# Substitutions in a nanobody against baseplate assembly protein GpJ

The target is baseplate assembly protein GpJ from Pseudomonadota: MVENALNSENVRPVADRLTVRSAEIIPYRVEATIFLYPGPEAEPVMAAAKASLQKYIASQTRLGRDIRRSAIFAALHVEGVQRVELASPLADVVLNKTQAASCTQWSVTNGGTDE

The starting nanobody, numbered sequentially along its chain: QVQLVESGGGLVQAGGSLRLSCAASGRISNIYAMGWYRQAPGKQRELVAAISSSGSTNYGDFVKGRFTISRGNAKNTVYLQMNSLSVEDTAVYYCAAEILLRARTPGEPPVPPLYWGQGTQVTVSS

A model of the two together, with the target as the first chain:
């Protein structure tokens, strides 16, 4: 518990009364299909896309951090990806300051090659 | 469970307009977003428009400002106003609703992220 670190300049009675509020957790999932250019093996491209998505998900676990479809598209559009189709989330997950998004499940499927 | 019923599809001349409606029923309190997908024969289903419970909207790139999604007074109905229609817009239009997922209790069956309507045909004649 790091309440004292968060309130180092507060007087002690105030620290005793500080209420740490739990964030409301808004669950979401990512379900996407990516289509690859013909060419090199798909595995490295799929791995890069998945790693990039995971970085985005991790970066958005803080309070008030929206989940944007456009950001998910950008994360998945690594070199070798022709296009991305995103089934979930259906709309941006817009959060207020007391909410945090939590990705409960994600799936990135290889849809094959396309020109 | 969530049930979705579309209406408003039909035949329209190019350049014309249609308004689609979708009503949700059942366990609608969990609906986070509603929207429209479309699918032409031999093509993959693609997002047309969506609106979240907070009013945030997004549109497929092909829409280019021609369509507008809106919510009715009750949060369980959405509309798609489709203007400046072209033959390329001919498809079956499906209403979709996305629910908030929760961490599953062990043994609990999976819940699909999206619920779909039966679809309504939109045909644009040249």
């Amino acid at each position: 518990m790091v309440e004292n670190a968060l309130n180092s300049e507060n007087v002690r009675p105030v620290a005793d009364r500080l209420t740490v509020r739990s964030a409301e957790i808004i669950p979401y999932r990512v379900e996407a299909t990516i289509f690859l250019y013909p060419g090199p093996e798909a595995e490295p491209v799929m791995a890069a896309a998945k790693a990039s998505l995971q970085k985005y998900i991790a970066s958005q676990t803080r309070l008030g951090r929206d989940i944007r479809r456009s950001a998910i598209f950008a994360a998945l559009h690594v070199e070798g990806v022709q296009r991305v189709e995103l089934a979930s989330p259906l709309a941006d997950v817009v959060l207020n300051k007391t909410q945090a998004a939590s990705c409960t499940q994600w799936s990135v499927t290889n849809g094959g090659t396309d020109e | 469970q969530v049930q979705l019923v579309e209406s408003g599809g039909g035949l329209v001349q190019a350049g014309g307009s249609l308004r689609l409606s979708c009503a949700a029923s059942g366990r609608i309190s969990n609906i986070y977003a509603m929207g429209w997908y479309r699918q032409a024969p031999g093509k993959q289903r693609e997002l047309v428009a969506a609106i979240s419970s907070s009013g945030s909207t997004n549109y497929g790139d092909f829409v280019k400002g021609r369509f507008t999604i809106s919510r009715g007074n009750a949060k369980n109905t959405v509309y798609l106003q489709m203007n400046s229609l072209s033959v390329e817009d001919t498809a079956v239009y499906y209403c979709a609703a996305e629910i908030l997922l929760r961490a599953r209790t062990p043994g609990e069956p999976p819940v699909p992220p999206l619920y779909w309507g039966q679809g309504t045909q939109v045909t644009v004649s040249s």

All structures and changes in binding here are computed predictions, not laboratory measurements.

## Variant 1: valine 111 to lysine

Val111, in the binder's CDR3, has no consistent contact with the target. Does changing it to lysine improve or worsen binding?

Prediction: It worsens binding, and the starting design remains the template. No reliable bound arrangement emerges, so contacts cannot explain the loss.

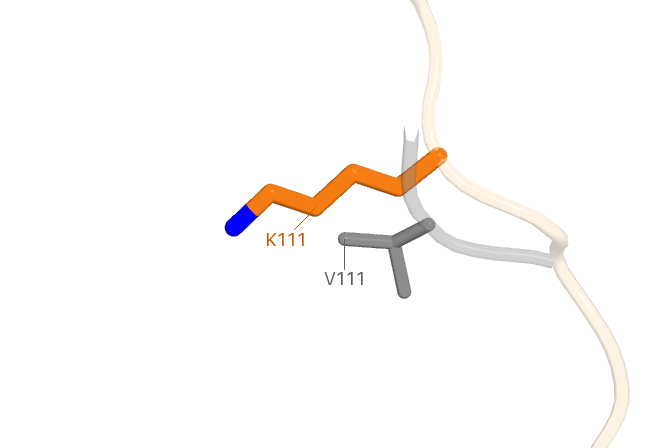
Valine 111 to lysine, with the old side chain gray and the new one orange; target residues, blue in close-ups, are too distant to appear. Here and below, any dashes link polar atoms that lie close in one sampled model; the text goes by what most predictions agree on, which may be fewer bonds.

## Variant 2: proline 113 to glutamate

Pro113, in CDR3, rests against the target's Arg29. Is glutamate here favourable or unfavourable for binding?

Prediction: Strongly favourable, and this variant becomes the template. Glu113 forms a salt bridge with Arg29, a charge pairing that proline cannot offer and that probably underlies the gain. Elsewhere, the binder's Tyr37 gains a hydrogen bond to the backbone of target Leu86, its Ala50 meets target Ala91, and its Tyr32 leaves target Asp92 and Val93 for Pro27.

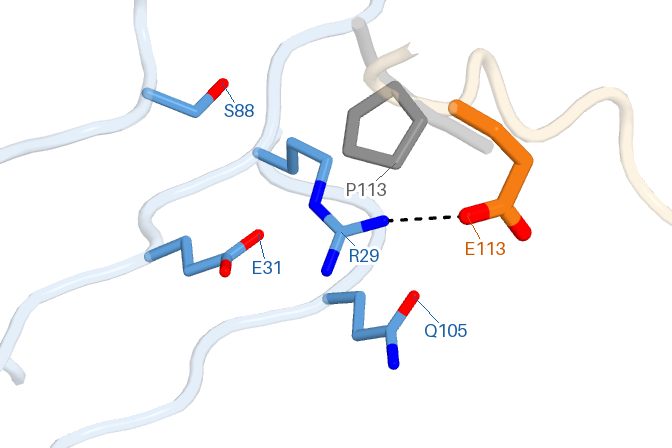
Proline 113 to glutamate, with target Arg29, Glu31, Ser88 and Gln105.

## Variant 3: glycine 35 to phenylalanine

Gly35, in CDR1, only grazes the target's Leu90. Does the nanobody bind better with phenylalanine here?

Prediction: No, far worse. The complex cannot be modelled with confidence. Although Leu90 is hydrophobic, there is probably no room for an aromatic ring beside it.

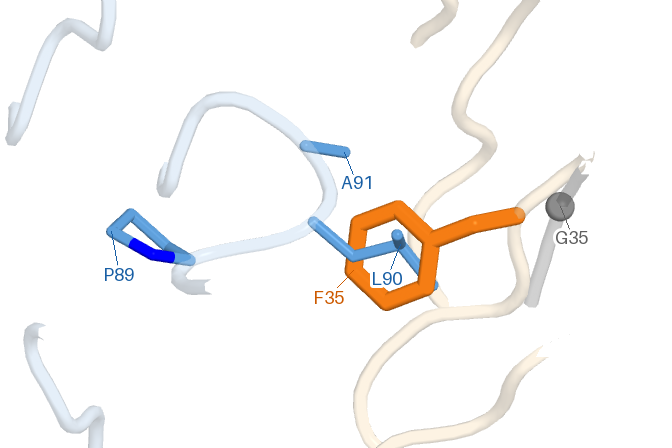
Glycine 35 to phenylalanine, overlaid on the template's pose, with target Pro89, Leu90 and Ala91.

## Variant 4: tyrosine 32 to phenylalanine and serine 52 to alanine

Tyr32 in CDR1 lies against target Pro27, while Ser52 in CDR2 brushes target Ala91 and Asp92. Do phenylalanine at 32 and alanine at 52 improve or worsen binding?

Prediction: They worsen it. Phe32 contacts target Ile26 and Pro27, and Ala52 keeps the serine's faint contacts. Each substitution removes a hydroxyl, but the contacts reveal neither the cause nor which change matters.

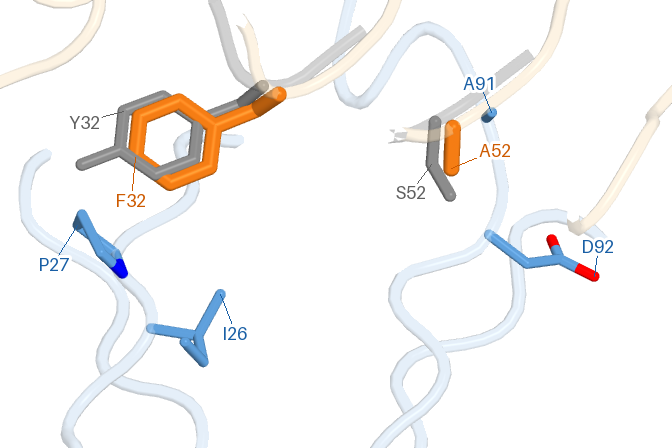
Tyrosine 32 to phenylalanine and serine 52 to alanine, with target Ile26, Pro27, Ala91 and Asp92.

## Variant 5: glutamate 98 to tyrosine

Glu98, in CDR3, hydrogen-bonds to the target's Ser88 and Leu90 backbone and sits against its Pro89 and Leu90. Is tyrosine here favourable or unfavourable for binding?

Prediction: Strongly unfavourable. Tyr98 instead contacts target Tyr28 and Arg29, bonding to the latter's backbone. The binder's Ser56 and Asn58 lose their packing against target Val94 and Asp92, while its Gln44 meets target Phe35. Without the carboxylate anchoring it, the binder probably shifts along the target.

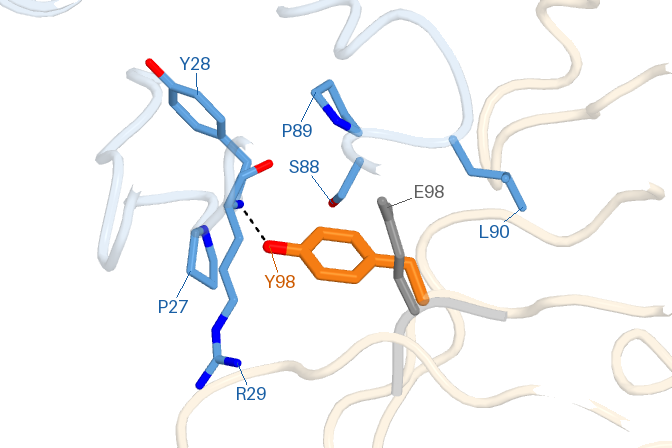
Glutamate 98 to tyrosine, with target Tyr28, Arg29, Ser88, Pro89 and Leu90.

## Variant 6: alanine 50 to phenylalanine and valine 111 to lysine

Ala50 in CDR2 fits against target Leu90 and Ala91, and Val111 in CDR3 now contacts target Thr104. Does the nanobody bind better with phenylalanine at 50 and lysine at 111?

Prediction: No, far worse. No dependable complex is obtained. The ring may crowd Leu90 and Ala91, but Lys111 alone is unfavourable in the starting design, so either could contribute.

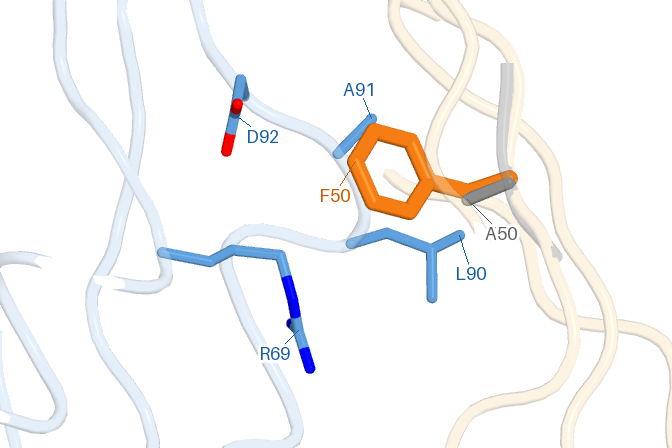
Alanine 50 to phenylalanine, overlaid on the template's pose, with target Arg69, Leu90, Ala91 and Asp92.

## Variant 7: serine 56 to threonine and leucine 100 to isoleucine

Ser56 in CDR2 touches target Val94, while Leu100 in CDR3 has no regular target partner. Do threonine at 56 and isoleucine at 100 improve or worsen binding?

Prediction: They improve it, and both enter the template. Thr56 contacts target Asp92 as well as Val94, and Ile100 just reaches target Pro27. Threonine's extra methyl group may tighten the fit, though neither substitution is tested alone.

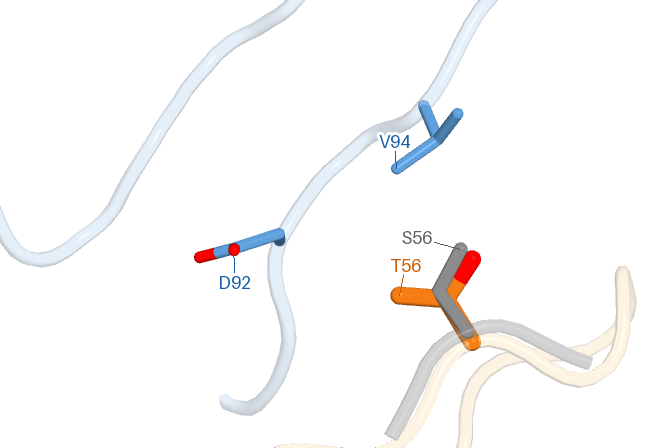
Serine 56 to threonine, with target Asp92 and Val94.

## Variant 8: alanine 33 to phenylalanine

Ala33, in CDR1, nestles against the target's Leu90. Is phenylalanine here favourable or unfavourable for binding?

Prediction: Strongly unfavourable. The binder cannot be placed reliably. A methyl group probably fills the available space, so a ring would push the target's loop away.

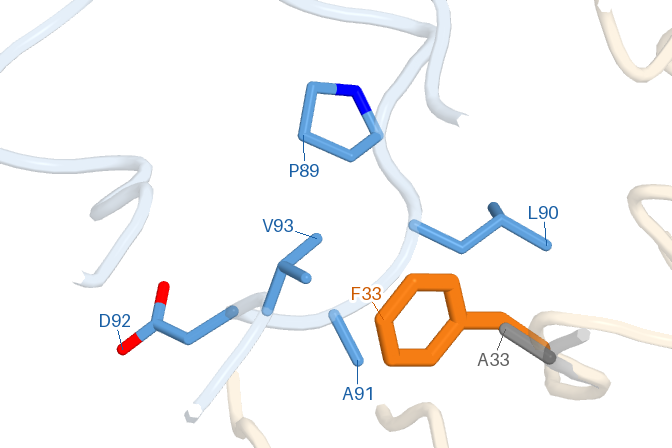
Alanine 33 to phenylalanine, overlaid on the template's pose, with target Pro89 through Val93.

## Variant 9: glycine 35 to lysine

Gly35, in CDR1, still makes only glancing contact with target Leu90. Does the nanobody bind better with lysine here?

Prediction: No, far worse. Its position on the target is uncertain. Since flexible lysine and rigid phenylalanine both fare badly, size is the likely shared problem, and burying a charge may add to it.

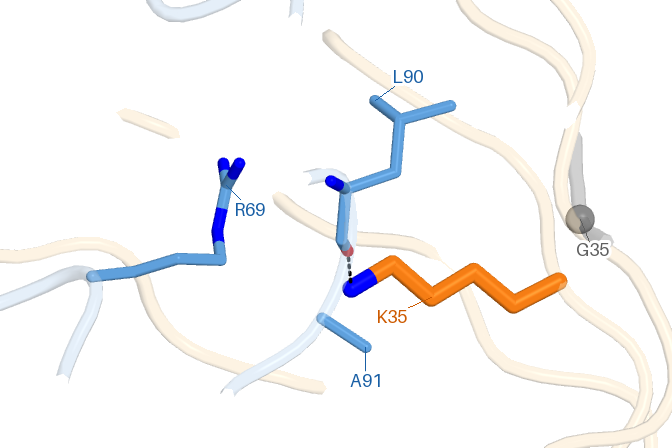
Glycine 35 to lysine, with target Arg69, Leu90 and Ala91.

## Variant 10: tyrosine 32 to valine and valine 111 to lysine

Tyr32 in CDR1 now rests on target Ile26 and Pro27, and Val111 in CDR3 skims target Thr104. Do valine at 32 and lysine at 111 improve or worsen binding?

Prediction: They improve it, and both join the template. Val32 only brushes Pro27, and Lys111 only brushes Thr104, so the contacts do not explain the gain. Lysine's poor showing alone might suggest that valine is responsible, but that result comes from a different template.

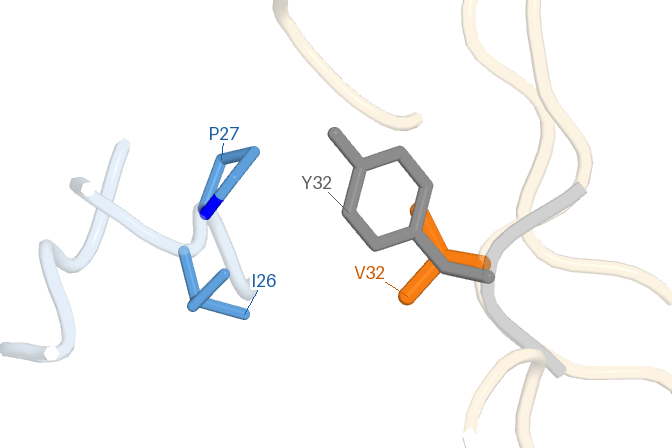
Tyrosine 32 to valine, with target Ile26 and Pro27.

## Variant 11: glycine 35 to leucine and serine 52 to methionine

Gly35 in CDR1 and Ser52 in CDR2 lightly touch target Leu90 and Ala91, respectively. Are leucine at 35 and methionine at 52 favourable or unfavourable for binding?

Prediction: Strongly unfavourable. No convincing bound structure results. Crowding at 35 would match the other substitutions there, even with an uncharged, aliphatic side chain, but the longer methionine may also interfere.

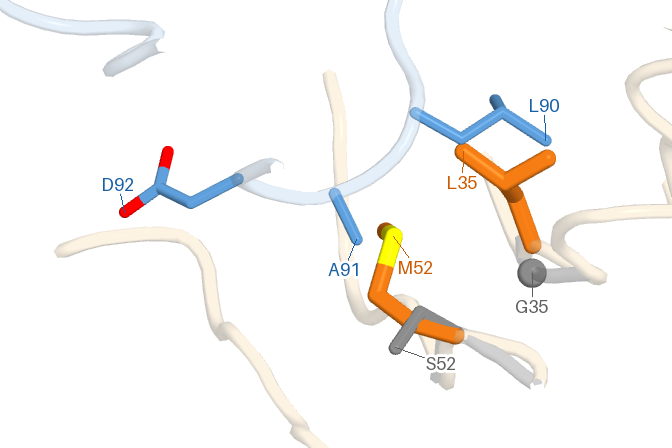
Glycine 35 to leucine and serine 52 to methionine, overlaid on the template's pose, with target Leu90, Ala91 and Asp92.

## Variant 12: valine 32 to tyrosine and asparagine 58 to serine

Val32 in CDR1 grazes target Pro27. Asn58 in CDR2 lies against target Ala91 and Asp92, hydrogen-bonding to the aspartate's backbone and side chain. Does the nanobody bind better with tyrosine at 32 and serine at 58?

Prediction: No, worse. Tyr32 regains its packing on target Ile26 and Pro27, but Ser58 only skims target Arg69, Leu90, Ala91 and Asp92. The binder's Leu47 and Ala50 also lose their packing against target Arg69 and Ala91, respectively. The missing hydrogen bonds are a plausible cause, though tyrosine may share the blame.

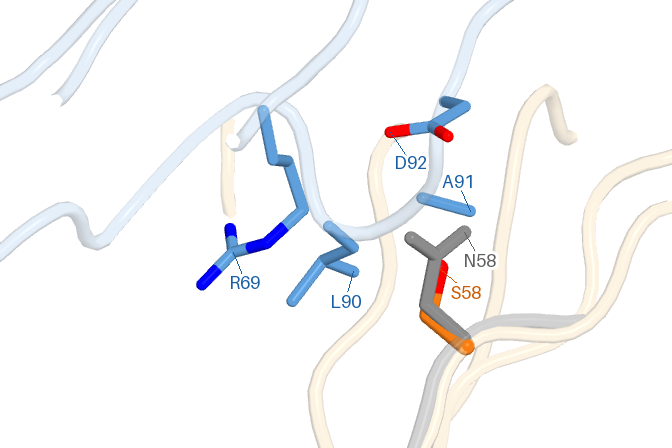
Asparagine 58 to serine, with target Arg69, Leu90, Ala91 and Asp92.

## Variant 13: asparagine 58 to threonine

The template's Asn58 contacts target Ala91 and hydrogen-bonds to target Asp92. Does threonine here, with no other substitution, improve or worsen binding?

Prediction: It worsens binding. Like serine, Thr58 makes only faint contact with target Arg69 and Leu90 through Asp92. A short hydroxyl side chain apparently cannot reproduce the reach and bonding geometry of the amide.

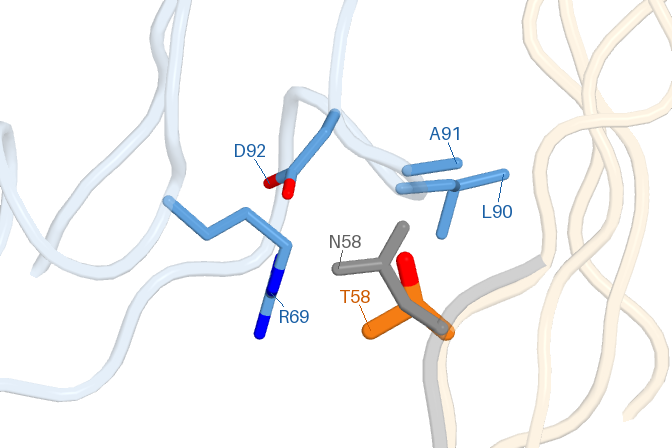
Asparagine 58 to threonine, with target Arg69, Leu90, Ala91 and Asp92.

## Variant 14: leucine 114 to proline

Leu114, in CDR3, makes hydrophobic contact with target Ala87 and Leu90. Is proline here favourable or unfavourable for binding?

Prediction: Unfavourable. Pro114 touches target Arg29 instead. The binder's Pro112 loses its backbone hydrogen bond to Arg29, and its Tyr37 and Leu47 stop packing against target Ala87 and Arg69. Proline is probably too short to cover the hydrophobic patch, and its ring may reshape CDR3.

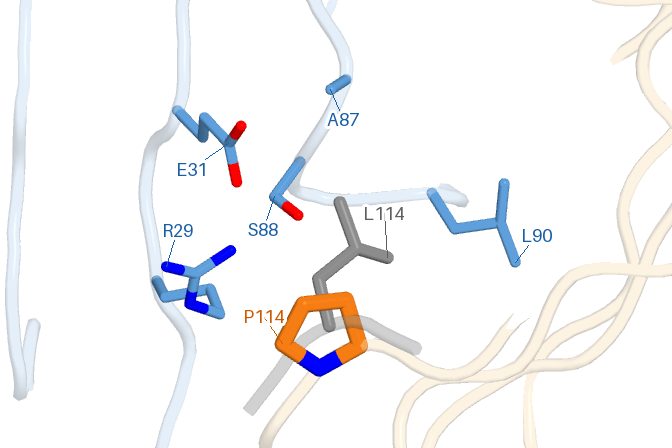
Leucine 114 to proline, with target Arg29, Ala87 and Leu90.

## Variant 15: alanine 50 to valine and threonine 56 to lysine

In CDR2, Ala50 sits against target Leu90 and Ala91, and Thr56 against target Val94. Does the nanobody bind better with valine at 50 and lysine at 56?

Prediction: No, far worse. Val50 keeps alanine's partners, but Lys56 scarcely reaches Val94. The binder's Tyr37 loses its hydrogen bonds to the backbone of target Leu86 and Ala87, along with its packing on Ala87. Binder Pro110 gains contact with target Pro27, and Glu113 regains a salt bridge to target Arg29 that the current template lacks. Branched valine may wedge the surfaces apart, but its effect cannot be separated from lysine's.

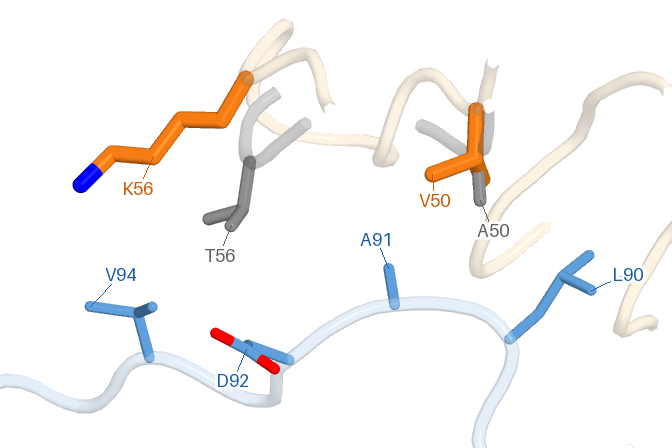
Alanine 50 to valine and threonine 56 to lysine, with target Leu90, Ala91, Asp92 and Val94.

## Variant 16: alanine 50 to valine and leucine 114 to arginine

Ala50 in CDR2 contacts target Leu90 and Ala91, while Leu114 in CDR3 contacts target Ala87 and Leu90. Do valine at 50 and arginine at 114 improve or worsen binding?

Prediction: They worsen it greatly. No trustworthy arrangement is found. Extra bulk at 50, a charge against the hydrophobic patch, or both could be responsible.

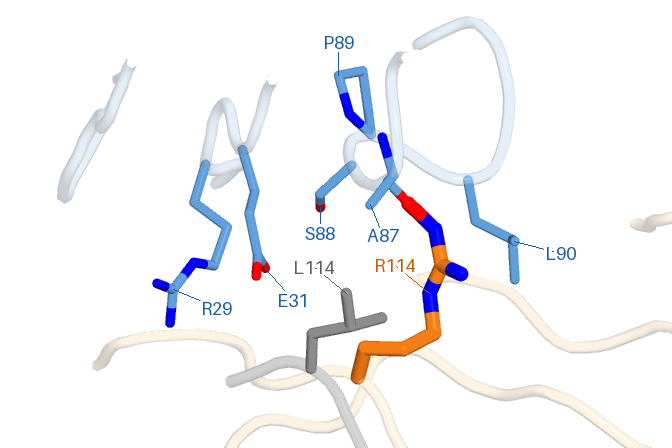
Leucine 114 to arginine, with target Arg29, Glu31 and Ala87 through Leu90.

## What GpJ wants from a binder

The best design is variant 10, which has a confidently modelled interface and is predicted to bind far better than the start. It carries tyrosine 32 to valine, serine 56 to threonine, leucine 100 to isoleucine, valine 111 to lysine and proline 113 to glutamate.

Its sequence: QVQLVESGGGLVQAGGSLRLSCAASGRISNIVAMGWYRQAPGKQRELVAAISSSGTTNYGDFVKGRFTISRGNAKNTVYLQMNSLSVEDTAVYYCAAEIILRARTPGEPPKPELYWGQGTQVTVSS

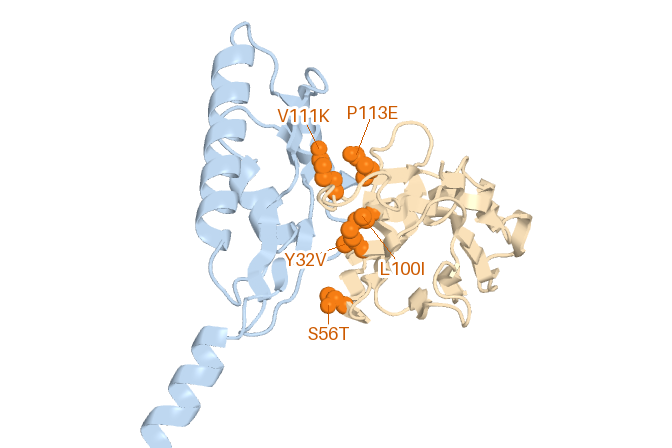
The final complex, with the target pale blue, the binder pale orange and side chains that differ from the start as orange spheres.

The predictions favour a close fit around the target's Leu90, with small binder residues at Ala33, Gly35 and Ala50 and hydrophobic Leu114 also covering target Ala87.

Around that centre they favour specific polar groups. The binder's Glu98 bonds to target Ser88 and the Leu90 backbone, and its Asn58 amide to target Asp92. Glutamate is strongly preferred to proline at 113, where it first pairs with target Arg29 and in the final design bonds to target Gln105. The binder's framework contributes too, though it is never varied: Tyr37 bonds to target Arg69 and the Leu86 and Ala87 backbone, and Gln44 to target Arg83.

In the binder, Thr56 with Ile100, and Val32 with Lys111, are supported only as pairs. The predictions argue against adding bulk around target Leu90, replacing the binder's Glu98 with an aromatic ring, shortening its Asn58 or giving up its Leu114.